Fitting an antibody to a surface of mixed charge

How does an antibody grip a surface where positive and negative charges sit side by side? The target here, a thiamine-binding protein domain-containing protein or possibly one domain of it, offers a largely helical patch of arginines interspersed with acids and a few small residues. A charge that suits one neighbor can repel the next.

Target sequence: MNLRAEFTTEPFEGEGEPPSHAAIARDVLRESGLDPEFGPLGTAISGERGAVLAALSRVMERALDAGADRITMQVTVEDEPQDS

Starting antibody Fv: VH: EVKLHQSGAELVNPGASVKISCKAPGYTFTNKYMEWVKQRPGHGLEWIGEIDTEDGETNYNEKFKDKATFTADTSSNTAYMQLSSLTSDDSAVYYCAKNAFQYWGQGTTVTVSS VL: DIELTQSPSSMYASLGERVTITCKASQDIYGALNWFQQKPGKSPKTLIYHAQLLMDGVPSRFSGSGSGQDYSLIISSLEFEDMGIYYCLQLESSPSTFGGGTKLELK

Predicted complex (target, then binder):
């Protein structure tokens, strides 16, 4: 089972440097064994169910510890190669 | 069993250099970093550093920054580690690892003789 | 640097016995921990990643648990082929660091 996760951490910085919680979330994902996609509307990861869930758990803990006060995520099941 | 393929054992003189290769399978890994690790008898394991095999960006353990140099050849899926100014302390088994240490090479033994 | 302390450094156990090996980190590593086995003269073989996820092909008698600073590798029923040295490895902070190892020998 493959999952896709998309998430944001708040508070946002609309322009300029990301908040420390967003930077830490990015760093966690770069070291996760997954290949994250970083964009202005949020961050996305895809992969095997266990790996995605473990990475999300670590992101939530690290971002909250770094001052995030809200984390929004959407997790979707992907059973075949993404074609959108 | 997925394995990375490393170059063969090296017997070298002090002060020389050696270049170790690590070839990844041609299929996609989800993590783009190749890790390098030193194992000495009785001294455990030490992380040497990593290289992004796509763009060549490197990150060295400060302990090894003047000893090791990483390169990669994307067309052949091969990463390299050069060790310079070899001393007896550099005698060890060296491993490459990929996908956040989920897959390991078979190791390359380097022996620095007199 | 994050220090990993494994316990015990060595042990003897009987076939079929439940074996527990521990790894304590000097700070929270948020589950960013791998367990690997190394047999004499052989390369490392990763058993567990993300503290609790089994690599493909690893027998289900192996499991990992823990959070924060305290992690365990468990072998529910020891088999002859489980002999070797077990290491933990943290990936939370650069440089990645390794435990000192636990040598597992059969009685």
């Amino acid at each position: 089972m493959n999952l896709r996760a998309e998430f944001t951490t708040e508070p946002f910085e609309g322009e300029g440097e990301p908040p420390s919680h967003a930077a830490i979330a990015r760093d966690v994902l770069r070291e996760s064994g997954l290949d994250p996609e970083f964009g202005p509307l949020g961050t996305a990861i895809s992969g095997e169910r266990g790996a995605v869930l473990a990475a999300l758990s670590r992101v939530m803990e690290r971002a909250l510890d770094a001052g995030a006060d809200r984390i929004t995520m959407q997790v979707t099941v992907e059973d075949e190669p993404q074609d959108s | 069993e997925v394995k990375l393929h490393q170059s063969g054992a090296e017997l070298v003189n002090p002060g020389a250099s050696v270049k170790i290769s690590c070839k990844a399978p041609g299929y996609t890994f989800t993590n783009k970093y190749m890790e390098w690790v030193k194992q000495r008898p009785g001294h455990g394991l030490e992380w040497i550093g990593e290289i992004d095999t796509e763009d060549g960006e490197t990150n060295y353990n400060e302990k090894f920054k003047d000893k090791a140099t990483f390169t990669a050849d994307t067309s052949s899926n091969t990463a390299y580690m050069q060790l310079s100014s070899l001393t007896s302390d550099d005698s060890a088994v060296y491993y490459c690892a990929k996908n956040a240490f989920q897959y390991w090479g078979q190791g390359t033994t380097v022996t620095v003789s007199s | 640097d994050i220090e990993l302390t494994q316990s015990p450094s060595s042990m003897y156990a009987s076939l079929g016995e439940r074996v527990t090996i521990t790894c304590k980190a000097s700070q929270d590593i948020y589950g960013a921990l791998n367990w690997f086995q190394q047999k004499p003269g052989k390369s490392p073989k990763t058993l567990i990643y993300h503290a609790q996820l089994l690599m493909d092909g690893v027998p289900s008698r192996f499991s990992g648990s823990g959070s924060g600073q305290d992690y365990s590798l468990i072998i529910s029923s020891l088999e002859f082929e489980d002999m070797g040295i077990y290491y933990c490895l943290q990936l939370e902070s650069s440089p990645s660091t390794f435990g000192g190892g636990t040598k597992l020998e059969l009685k």

Every structure and binding change below is a computational prediction, with nothing observed in the lab. Antibody residues carry H: or L: for the heavy or light chain and are numbered sequentially along each; target residues have no prefix. Each design is built on and compared with the best so far, called the template. The first template is the starting antibody, which has no reliable modelled placement on the target.

1. Which way does binding move with A to G at position H:100? Result: downward, in the prediction. The substitution removes a methyl group from CDR-H3 and may loosen the loop, but neither version docks convincingly, so contacts cannot explain the drop.

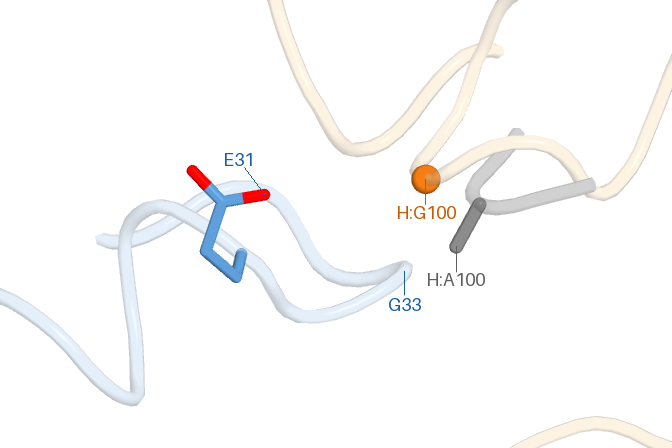
A to G at H:100 with target E31 and G33, showing the old side chain in gray, the new in orange and target residues in blue. Here and below, any dashes link polar atoms that lie close in one sampled model; some don't hold up in repeat predictions, and the text doesn't count them.

2. What is the expected effect of K to R at position H:32? Result: essentially no change in predicted binding. This CDR-H1 substitution keeps the positive charge while spreading it over a broader, flatter group. The placement remains uncertain, and the template stays.

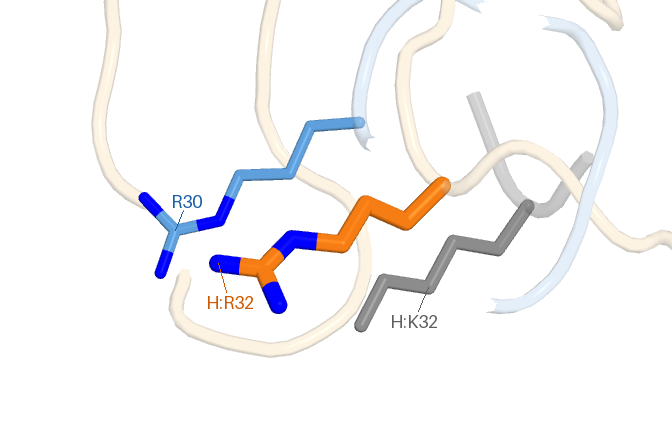
K to R at H:32, with target R30.

3. Where does E to A at position L:92 stand relative to the template? Result: behind it in predicted binding. CDR-L3 gives up an acid, which could matter against so many arginines, though there is no dependable structure to confirm that.

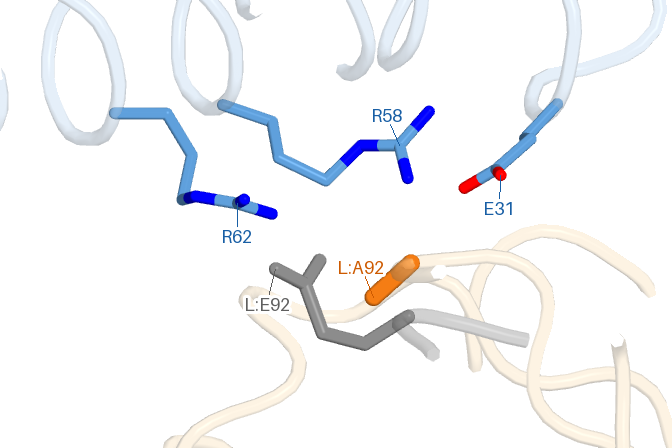
E to A at L:92, with target E31, R58 and R62.

4. Which way does binding go with Y to E at position L:49 and H to Y at position L:50? Result: it is predicted to fall. A framework aromatic becomes an acid while its CDR-L2 neighbor gains a larger ring. With the docking still unresolved, neither substitution can be singled out.

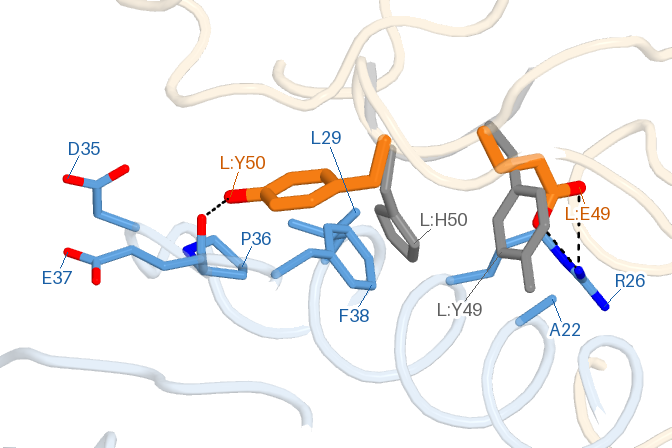
Y to E at L:49 and H to Y at L:50, with the old binder laid onto the new pose beside target residues including R26, D35 and F38.

5. What should we expect from K to R at position H:32 together with E to D at position L:92? Result: stronger predicted binding, and both substitutions enter the template. The antibody now settles into a defined position, where L:D92 forms salt bridges with the helical arginines R58 and R62. H:R32 makes no consistent contact. Since it changed little alone, the shorter acid is a tempting explanation, but L:D92 is never tried by itself and the two may work together.

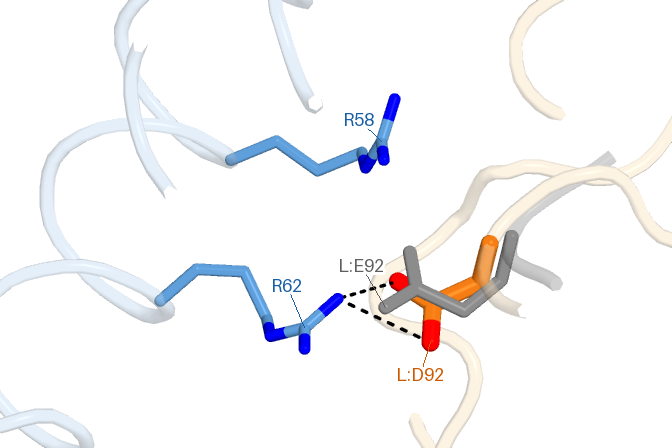
E to D at L:92, with target R58 and R62.

6. How does a design with Y to R at position L:30 and L to F at position L:91 compare with the template? Result: far behind in predicted binding. In the template, L:Y30 of CDR-L1 lies against R58, E61 and R62 and hydrogen bonds to D65, while L:L91 of CDR-L3 rests on E31. The variant no longer docks reliably. An arginine facing two target arginines could be repelled, and the phenyl ring could crowd E31; either or both may be responsible.

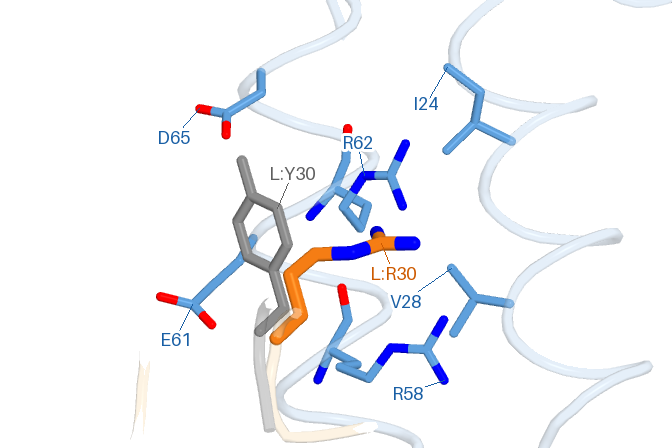
Y to R at L:30, with the variant laid onto the earlier design's pose near target R58, E61, R62 and D65.

7. Does binding move with N to H at position H:99? Result: the prediction stays about flat. Like the asparagine, the histidine in CDR-H3 only grazes G33 in a target loop, and H:N31 loses its own contact with that glycine. The ring appears to add little, and the template is unchanged.

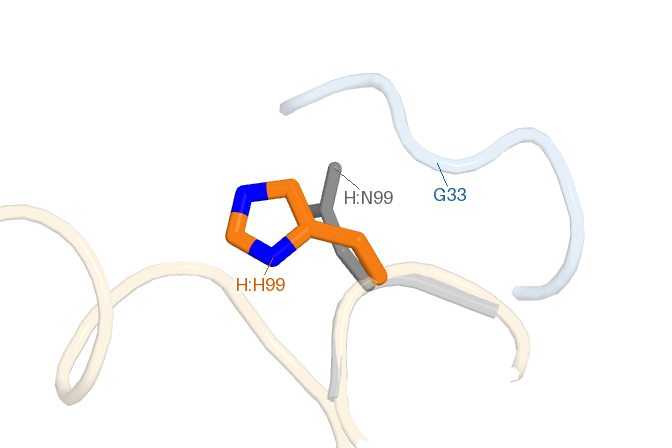
N to H at H:99, with target G33.

8. What effect is expected from A to L at position L:32? Result: a large loss of predicted binding. The small L:A32 in CDR-L1 sits against R58, and with leucine there the antibody loses its defined placement. The likely reading is that there is too little room beside R58 for a branched side chain.

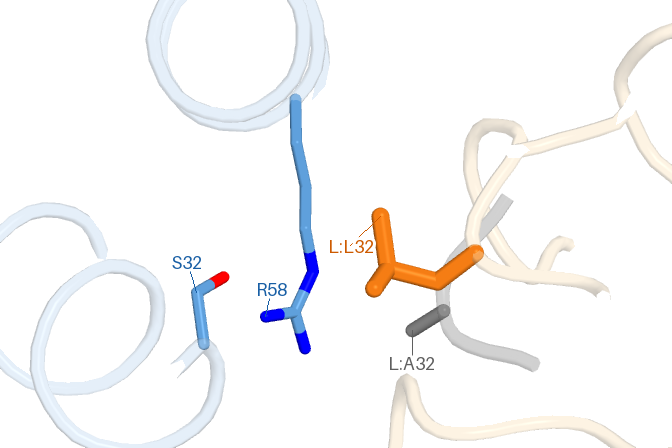
A to L at L:32, with target S32 and R58.

9. Where does N to K at position H:99 rank against the template? Result: ahead in predicted binding, so it becomes the template. Lysine turns a glancing touch on G33 into real packing. H:Y33 also gains contact with E31, although H:N31 lets go of G33. Glycine leaves the backbone exposed, and a long, flexible chain may lie along it better than asparagine or histidine can. No salt bridge to this lysine appears.

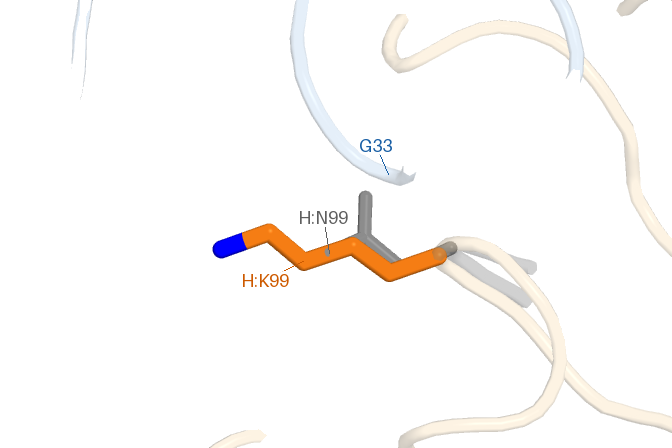
N to K at H:99, with target G33.

10. Which direction does binding take with E to M at position H:57 and H to I at position L:50? Result: downward, as modelled. H:E57 in CDR-H2 had a salt bridge with R30, and methionine finds no lasting partner. L:I50 still touches A54 but gives up the histidine's packing on S32 and its hydrogen bond to that backbone. The H:Y33 contact with E31 and the L:Y30 contact with R58 also go. Both substitutions remove a polar link, so the cost cannot be assigned to one.

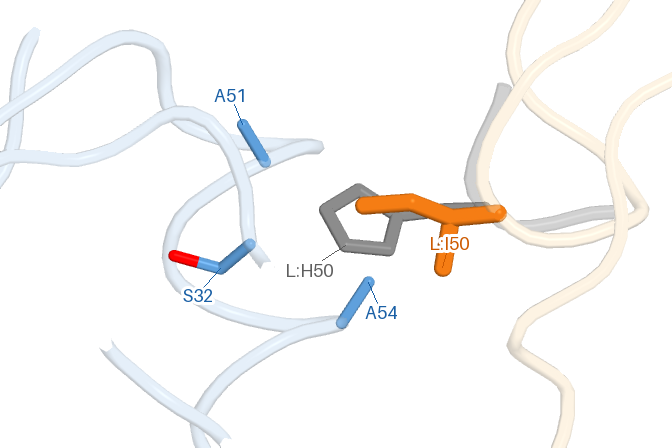
H to I at L:50, with target S32, A51 and A54.

11. What is the likely effect of A to N at position L:32? Result: weaker predicted binding. Asparagine still packs against R58, so no lost contact accounts for the decline. Taken with the leucine result, it suggests that extra bulk is unwelcome here, whether polar or greasy.

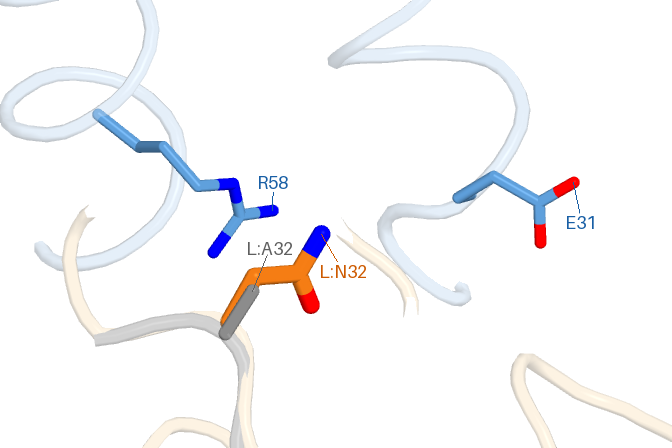
A to N at L:32, with target E31 and R58.

12. Where does Y to F at position L:49 leave the design? Result: behind the template in predicted binding. This framework residue only brushes the target, at A51 before and S32 after. Yet removing its hydroxyl also costs the L:H50 hydrogen bond to the S32 backbone and the H:Y33 contact with E31. The tyrosine may help by holding other residues in position.

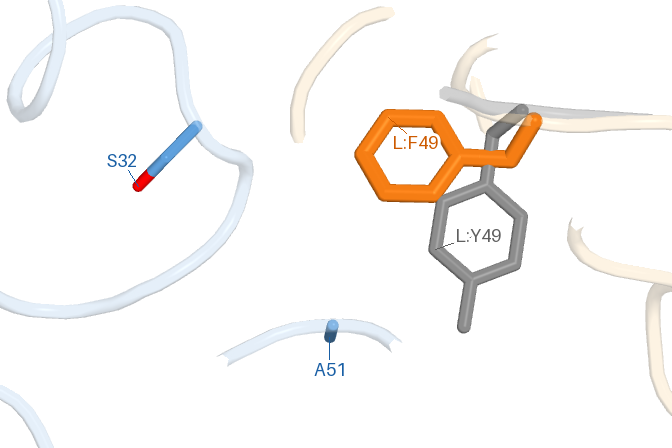
Y to F at L:49, with target S32 and A51.

13. Which way does binding shift with E to K at position H:50? Result: upward in the prediction, and the substitution is carried forward. H:E50 in CDR-H2 placed a negative charge close to E31. Lysine replaces that pairing with a salt bridge, and nearby H:D52 gains another with R30. Turning repulsion into attraction plausibly helps the loop meet both of these adjacent, oppositely charged residues.

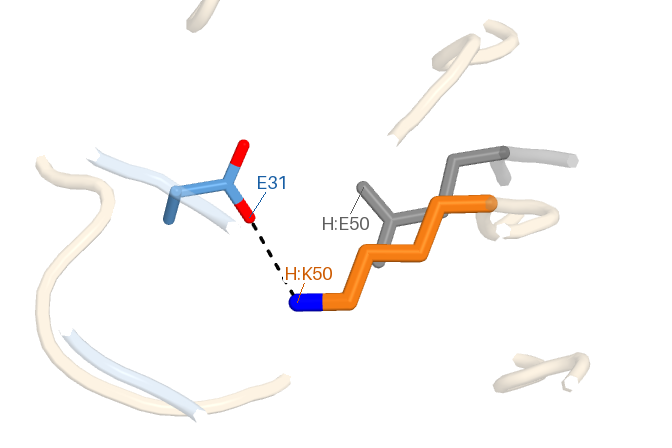
E to K at H:50, with target E31.

14. What do we expect from Y to S at position L:30? Result: about the same predicted binding. The ring's broad packing and its hydrogen bond to D65 disappear, but serine hydrogen bonds to E61 and, through backbone, to R58. L:D28 gains a salt bridge and a backbone hydrogen bond with R62, while coming close to the like charge of E61. The exchanges seem to balance, and the template keeps tyrosine.

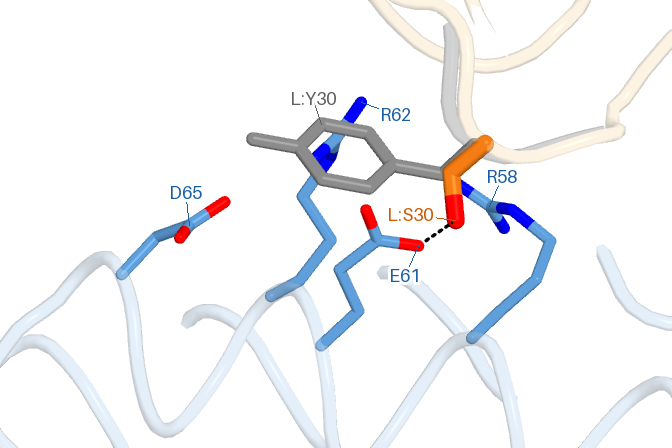
Y to S at L:30, with target R58, E61, R62 and D65.

15. How does D to Y at position H:55 measure up to the template? Result: far behind in predicted binding. The CDR-H2 aspartate pairs with both R26 and R30, one helical turn apart, whereas tyrosine holds on to nothing. H:R32 also loses its packing on P36. H:E54 moves away from the like-charged D35, but any relief is apparently outweighed by losing an acid between two arginines.

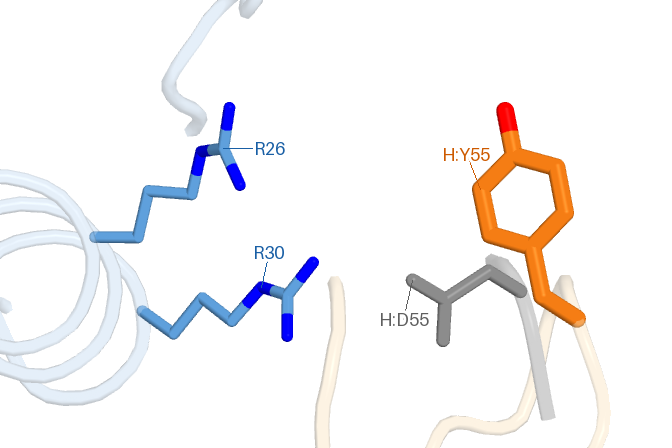
D to Y at H:55, with target R26 and R30.

16. Which way does binding head with Y to M at position H:33? Result: upward, as computed, making this the template. Methionine in CDR-H1 packs against R30 and E31 just as tyrosine did, and H:D55 actually loses its salt bridge to R30. The contacts therefore do not explain the gain. Perhaps a slim, flexible side chain fits the hydrocarbon stems of those residues better than a rigid ring.

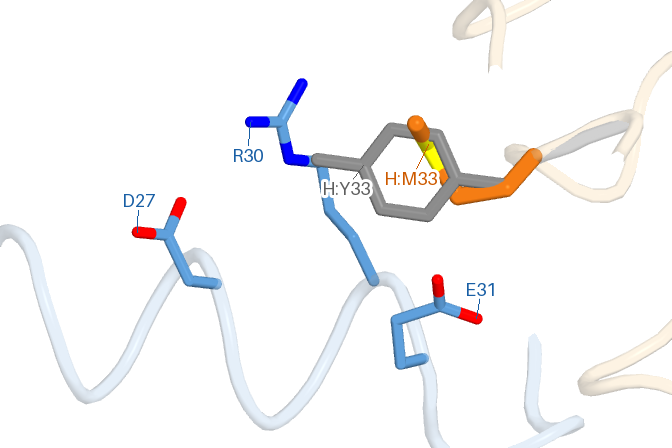
Y to M at H:33, with target D27, R30 and E31.

17. What is the expected effect of K to E at position H:50 combined with L to K at position L:91? Result: diminished predicted binding. L:K91 packs on E31 and forms a salt bridge with it, where leucine made only light contact with E31 and R58. However, H:E50 again puts an acid beside E31. H:M33 loses R30, while H:N31 gains a hydrogen bond to the G33 backbone. Design 13 suggests that the reversal at H:50 is costly; the value of L:K91 alone remains unknown.

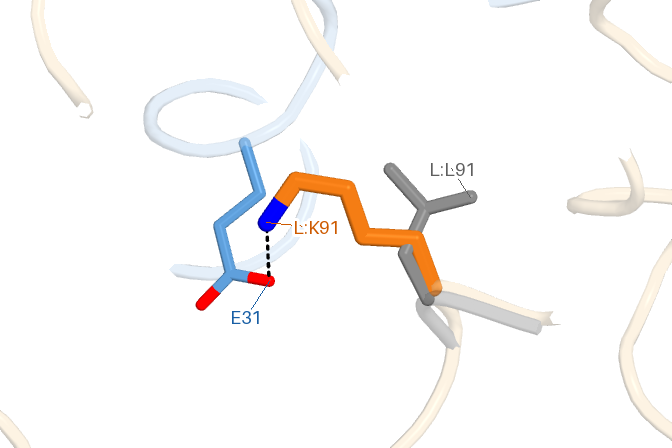
L to K at L:91, with target E31.

18. Where does a design with L to Y at position L:53 and D to E at position L:92 stand? Result: far behind the template in predicted binding. L:Y53 in CDR-L2 extends the leucine's contact with G50 to A54. L:E92 keeps both arginine salt bridges and adds a backbone hydrogen bond with R58, and L:Y49 gains contacts at G50 and A51. Meanwhile, H:R32 loses F38 and L:Y30 loses R58. The contacts do not readily explain so large a drop, though two bigger side chains may nudge the antibody out of its fit.

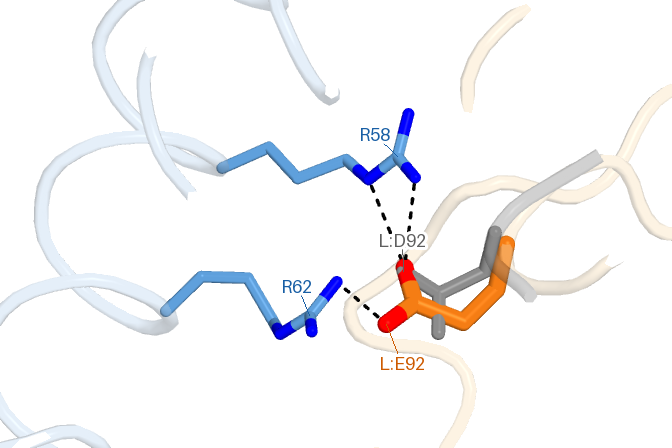
D to E at L:92, with target R58 and R62.

The best overall is design 16, which carries H:R32, H:M33, H:K50, H:K99 and L:D92. Its predicted binding is far better than that of the starting antibody, although the modelled interface is only moderately certain.

Final antibody: VH: EVKLHQSGAELVNPGASVKISCKAPGYTFTNRMMEWVKQRPGHGLEWIGKIDTEDGETNYNEKFKDKATFTADTSSNTAYMQLSSLTSDDSAVYYCAKKAFQYWGQGTTVTVSS VL: DIELTQSPSSMYASLGERVTITCKASQDIYGALNWFQQKPGKSPKTLIYHAQLLMDGVPSRFSGSGSGQDYSLIISSLEFEDMGIYYCLQLDSSPSTFGGGTKLELK

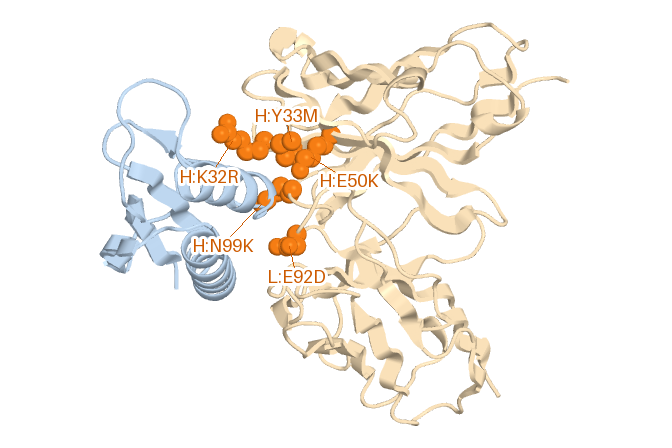
The final complex, with the target in pale blue, the binder in pale orange and side chains that differ from the start as orange spheres.

So what does this target want? The predictions favor charges matched residue by residue. R26 and R30 are met by the acids H:D52, H:D55 and H:E57, while neighboring E31 favors lysine at H:50. On the other helix, R58 and R62 pair with L:D92. Like-charge pairings remain between H:E35 and E31 and between H:E54 and D35, and substitutions at those antibody positions are untested.

Around the salt bridges, the predictions favor close, uncrowded packing: methionine at H:33 against R30 and E31, lysine at H:99 along G33, and little alanine at L:32 beside R58. H:R32 covers R30, P36 and F38, L:H50 hydrogen bonds to the S32 backbone, and L:L53 rests on G50. Position L:30 accepts tyrosine or serine, each with its own hydrogen bonds.

The changes to avoid, by the same predictions, are an acid at H:50, loss of the acid at H:55, extra bulk at L:32 and removal of the L:Y49 hydroxyl. A design that adds contacts can still fare worse, so each substitution has to be judged by what happens across the whole interface.